Student: How can a small helical binder cover a site where hydrophobic side chains lie among charged ones, without stranding those charges away from water? The target is the putative pre-16S rRNA nuclease of Sphingopyxis alaskensis.

Target: MITTAAPDFAAALPNGGRLAGLDVGTKTIGVALCDAGWSFASPDKTIVRKRFSADLDALKALVAGQAVVGLVVGLPLNMDGSDSPRTQSTRAFARNLAPLGLPVLLWDERWSTAAVERAMIAADVSRAKRAERIDSAAAAFILQGAIDAMTR

Starting binder: SKEEEDREIERREKRFLAEVERDKKEIEEKKKEGGSKKPIGKLIRKVNRFAERLFEKFPHRPDKIAKVLKDILEFIADVL

The predicted pose of the binder on its target:
């Protein structure tokens, strides 16, 4: 199940387990995790993207290894709320996560620190050294925004 | 006016940076002790809430808000 509605996502979750936040880029996936109580998100790691089947295998390992029961995927909308090419590719990526069998929340990033963090990554000329940390930080801002909205 | 809003955003930034400096020091001390990631998560939530309030209060000043958020993110980058 894929939704943009935080209440529908929350209703689909079991009574325990962690959530993972994903910042899906063309070359990387930033990953954040939260506690089972959904209080705090923190950066975890960055997955270097390959073919989708390899990306899916990496996410399967994450899900199993960290007891992940739901996924929050950042949705990079244009400021006017319309889809960009990146938005469309993110929606397609989320659909292709169906084999994981987990609920997926598409989280609106327009009014969030994640959008600013992503802009900072794009501007950093020494990007190679900092990419893993910065990508997972963006994922953490995405996940924290979603769990705050779910628990208000 | 635009200038008045930017000055108020700057005042809020200054106050916020002073607050997060204490949080940053706590994270640095807990890293030395092999501590948990809970202080990092608290800092991330605090930054998200600050950003949310700026966009809510000053919806017509996104460029100024982005500059301020960039400053904050650069300030805390070492502990994230």

Tutor: It has to balance packing against polar pairing. All structures and outcomes here are computed predictions, untested by experiment. Each step is compared with the parent, the best design so far. Edits are always in the binder, and residues numbered above 80 are always the target's.

Student: What does A51S do?

Tutor: It is predicted to stabilize the complex and is carried forward. In the binder's second helix, Ala51 only grazes target Thr113, whereas Ser51 hydrogen bonds to it. A small hydroxyl plausibly suits this polar neighbour.

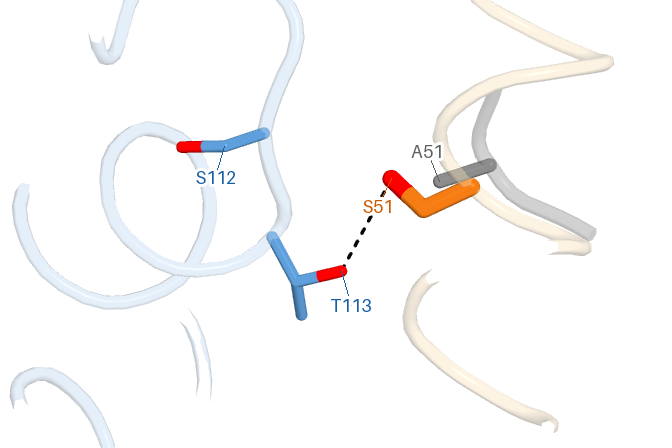
A51S is shown with the old side chain gray, the new one orange, and target Ser112 and Thr113 blue. The close-ups each come from a single predicted structure, whose polar contacts are dashed; the text follows the consensus of the predictions, so the two can differ.

Student: And R49H, in the same helix?

Tutor: It probably destabilizes the predicted complex, so the parent stays. The salt bridge from Arg49 to target Asp148 becomes a hydrogen bond, and a mostly neutral histidine may be a poorer partner for that carboxylate.

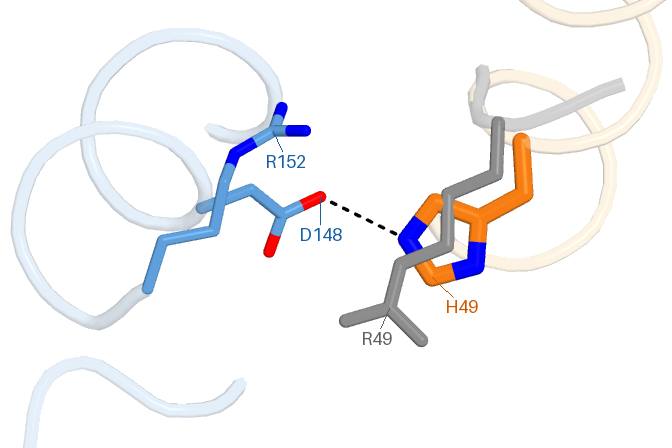
R49H is shown with target Asp148 and Arg152.

Student: What about R49A/L73S?

Tutor: The pair is predicted to destabilize the complex and is dropped. Ala49 loses the salt bridge. In the third helix, Leu73 lies against target Thr113, Glu117, Met120 and Phe141; Ser73 hydrogen bonds to Glu117 but gives up Thr113 and Phe141. Either the lost charge or the lost packing could be responsible.

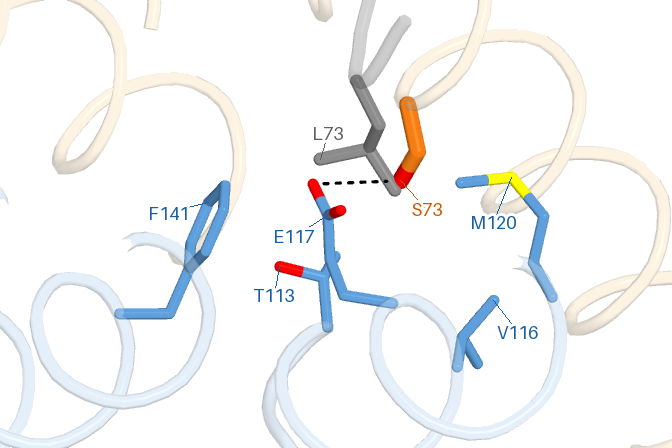
L73S is shown with target Thr113, Val116, Glu117, Met120 and Phe141.

Student: How does F55Y fare?

Tutor: Predicted stability is about unchanged, and the parent stays. Phe55, in the second helix, rests on target Trp111 and Val116, while Tyr55 only brushes Val116. New polar contacts from binder Lys37 may offset that loss.

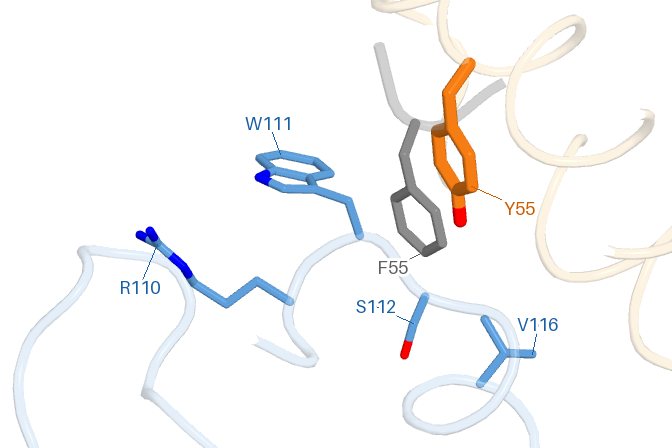
F55Y is shown with target Arg110, Trp111, Ser112 and Val116.

Student: What happens with E52K?

Tutor: This charge reversal is predicted to destabilize the complex and is set aside. Glu52, in the second helix, hardly reaches target Gly145, and Lys52 has no lasting partner. The binder shifts, and its Asn48 and Ser51 lose their hydrogen bonds to Thr113, which may account for the cost.

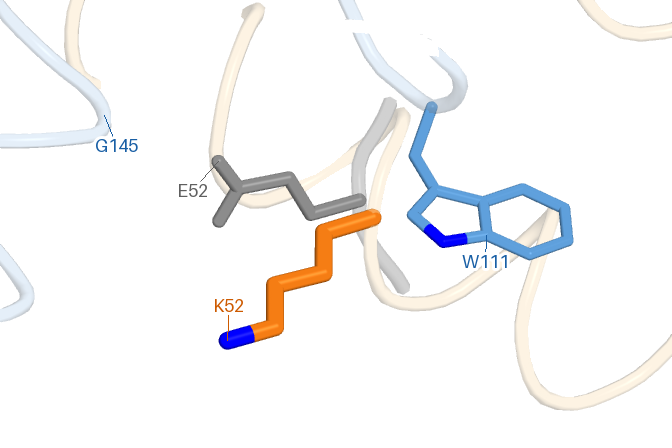
E52K is shown with target Trp111 and Gly145.

Student: And R45L?

Tutor: Destabilization is the likely prediction, so Arg45 stays. From the second helix, leucine still meets target Phe40 and Gln144 but loses Asp148. That acidic neighbour may prefer a long, positive side chain.

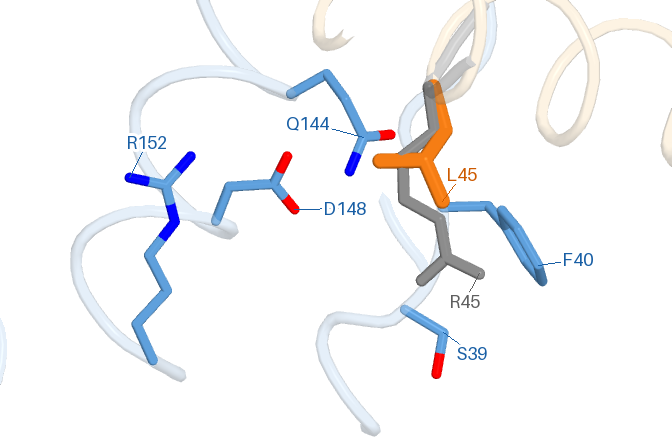
R45L is shown with target Ser39, Phe40, Gln144, Asp148 and Arg152.

Student: What does A77L do?

Tutor: It is predicted to stabilize the complex and joins the parent. Ala77, in the third helix, touches only target Ile134; Leu77 also reaches Arg130 and Arg133. Arginine has a hydrocarbon stem, so leucine plausibly finds extra nonpolar surface there. The gain comes although binder Arg49 loses its salt bridge and Asn48 and Ser51 lose their bonds to Thr113.

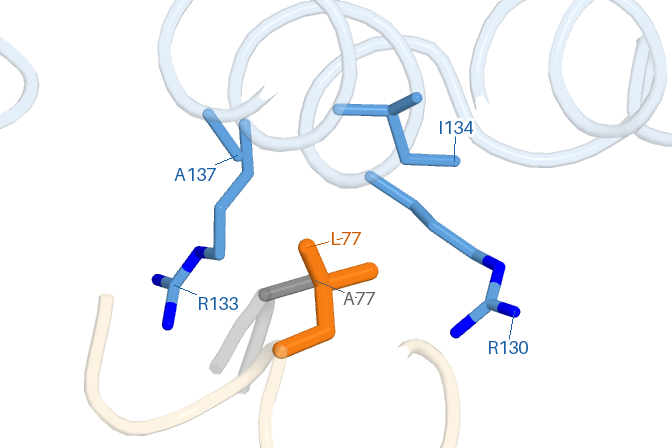
A77L is shown with target Arg130, Arg133, Ile134 and Ala137.

Student: What about K30R/E52K?

Tutor: Together they are predicted to stabilize the complex, and both are carried forward. Position 30, in the first helix, has no persistent target contact before or after. Glu52 forms a salt bridge with target Arg152 in this parent, whereas Lys52 merely skims Trp111. These contacts do not explain the gain, and this step cannot divide the credit.

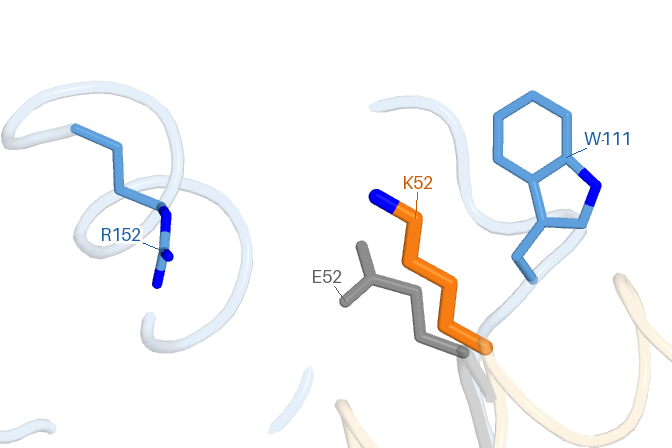
E52K is shown with target Trp111 and Arg152.

Student: And L77A?

Tutor: The reversal is predicted to destabilize the complex greatly, so Leu77 stays. Ala77 still touches target Arg133 and adds a backbone hydrogen bond to it, but loses Ile134, and the binder shifts. Leucine's bulk seems to help seat this helix.

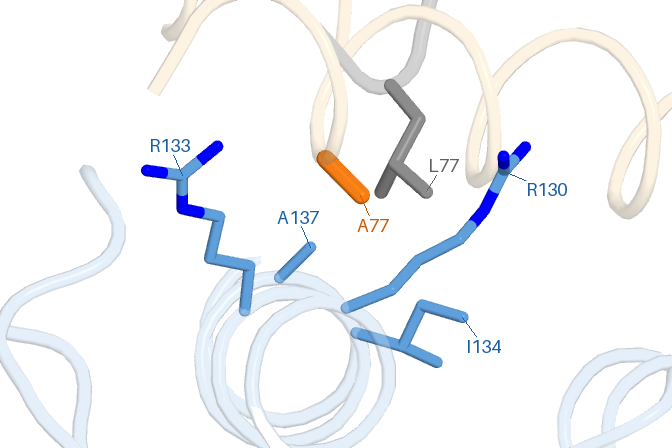
L77A is shown with target Arg130, Arg133, Ile134 and Ala137.

Student: How does K38M/L80Y fare?

Tutor: Strong destabilization is predicted, and neither edit is kept. Met38, in the second helix, lies against target Phe40 as lysine does. At the binder's tip, Leu80 contacts Phe141, while Tyr80 instead meets target Pro43 and Arg133 and hydrogen bonds to Ser136. Leaving Phe141 may be costly, but the edits are not separated.

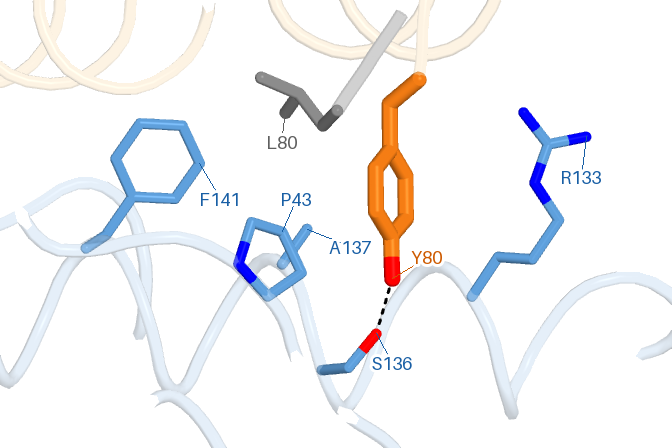
L80Y is shown with target Pro43, Arg133, Ser136, Ala137 and Phe141.

Student: What does R49Y do?

Tutor: It leaves predicted stability much the same, and the parent stands. Here Arg49 sits near the like charge of target Arg152, and Tyr49 makes no steady contact. With the Asp148 salt bridge already gone, there may be little to lose.

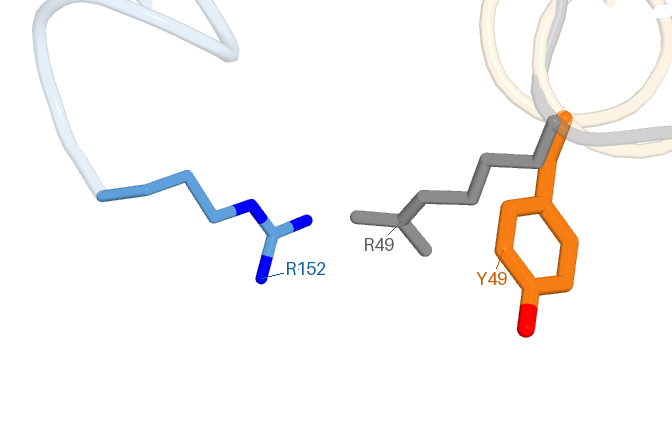
R49Y is shown with target Arg152.

Student: And D78P?

Tutor: It is predicted to destabilize the complex severely and is dropped. Both residues only graze target Arg133, so that contact explains little. Proline lacks the amide hydrogen used in helical bonding, and may distort the third helix beside Leu77.

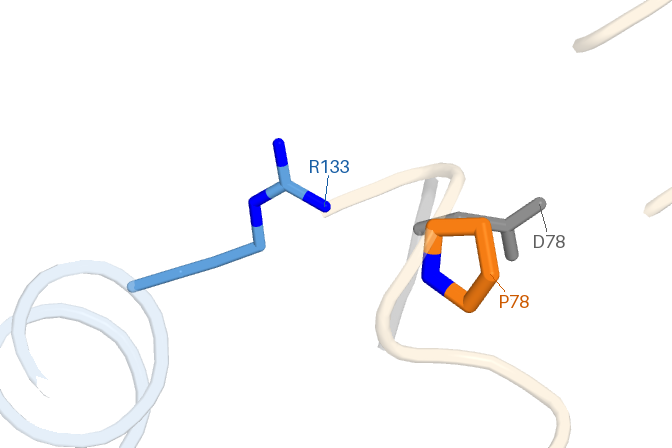
D78P is shown with target Arg133.

Student: What about K52E?

Tutor: No clear change in stability is predicted, so Lys52 remains. Glu52 settles against target Trp111 and regains the Arg152 salt bridge, to no evident benefit. This points to K30R as the source of the earlier paired gain, though no direct contact shows why.

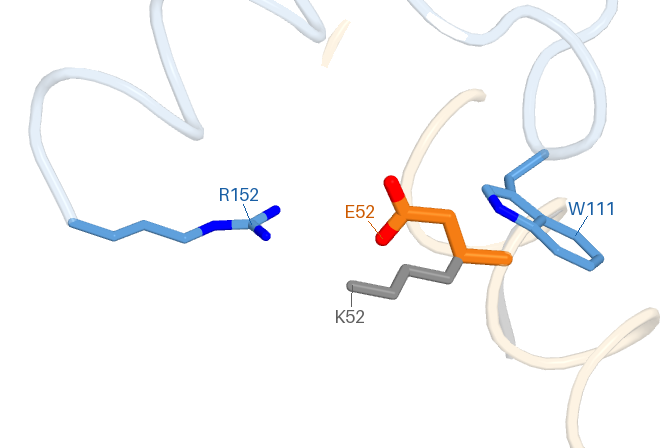
K52E is shown with target Trp111 and Arg152.

Student: How does F55Y/D78P fare?

Tutor: The combination is predicted to destabilize the complex and is discarded. Tyr55 keeps Phe55's contact with target Trp111, and Pro78 gains a backbone hydrogen bond to Arg133. Proline is the likelier cause, since it is harmful alone, while F55Y is neutral in an earlier parent.

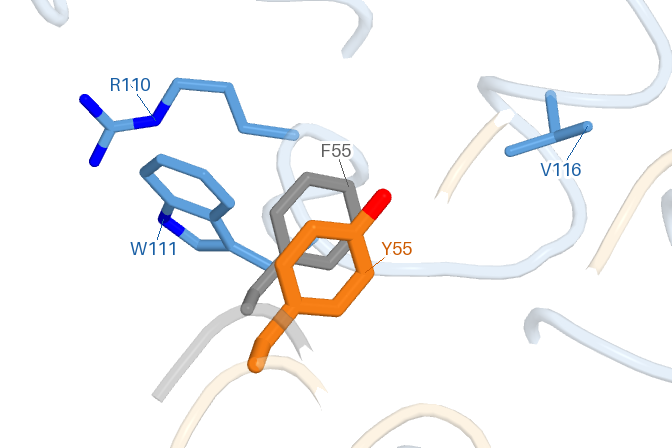
F55Y is shown with target Arg110, Trp111 and Val116.

Student: And A66D/L69I?

Tutor: These edits are predicted to destabilize the complex sharply, so the parent stays. In the third helix, Ile69 keeps leucine's contacts with target Thr113 and Val116, while Asp66 presses on Val116, which alanine scarcely reaches. A carboxylate against a hydrophobic side chain may be costly, and beta-branched isoleucine suits helices less well than leucine. Either could contribute.

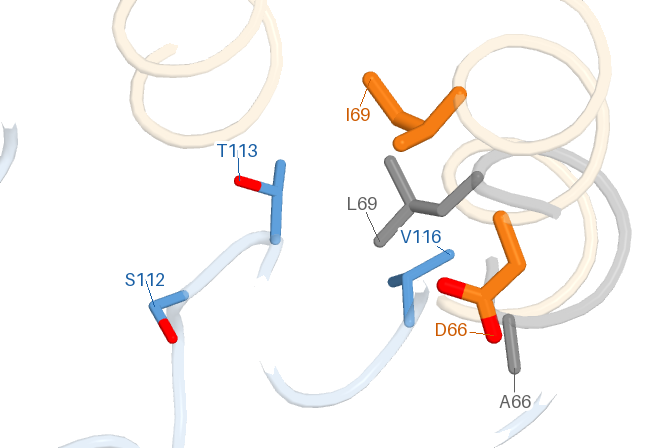
A66D/L69I is shown with target Ser112, Thr113 and Val116.

Student: Which design is best overall?

Tutor: The one carrying K30R/A51S/E52K/A77L. Its complex is predicted to be far more stable than the starting one, with moderate confidence in the interface.

Final binder: SKEEEDREIERREKRFLAEVERDKKEIEERKKEGGSKKPIGKLIRKVNRFSKRLFEKFPHRPDKIAKVLKDILEFILDVL

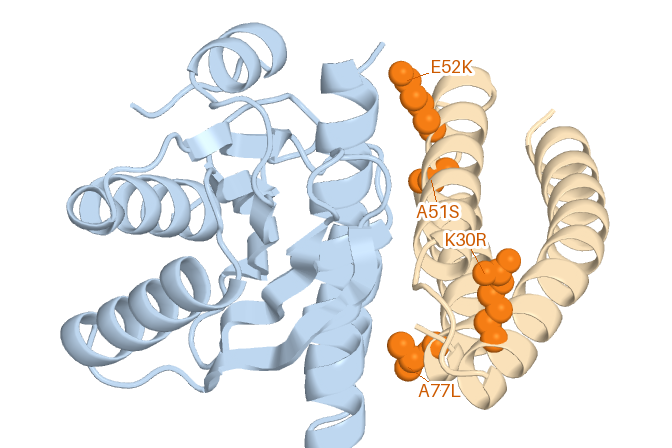
The final complex is shown with the target pale blue, the binder pale orange, and side chains that differ from the start as orange spheres.

Student: So what does this target want from a binder?

Tutor: The predictions favor a hydrophobic face spread over the second and third helices. Binder Ile44, Val47 and Leu73, with the terminal Leu80, gather around target Phe141, while Leu69 and Leu73 cover Val116 and an aromatic ring at 55 meets Trp111. Most of these are not tested singly. The clearest case is leucine over alanine at 77, against Arg133 and Ile134.

Around that face, they favor a small hydroxyl at 51, which ends up bonded to the Trp111 backbone, and probably arginine at 45, paired with Asp148. Arg30 appears helpful without touching the target, and the effects of edits at 49 and 52 vary with the edit and the parent.

They disfavor proline at 78 and, with the blame unresolved within each pair, R49A/L73S, K38M/L80Y and A66D/L69I. Each of those pairs puts a more polar side chain on the hydrophobic face, which suggests keeping that face nonpolar and its helices intact.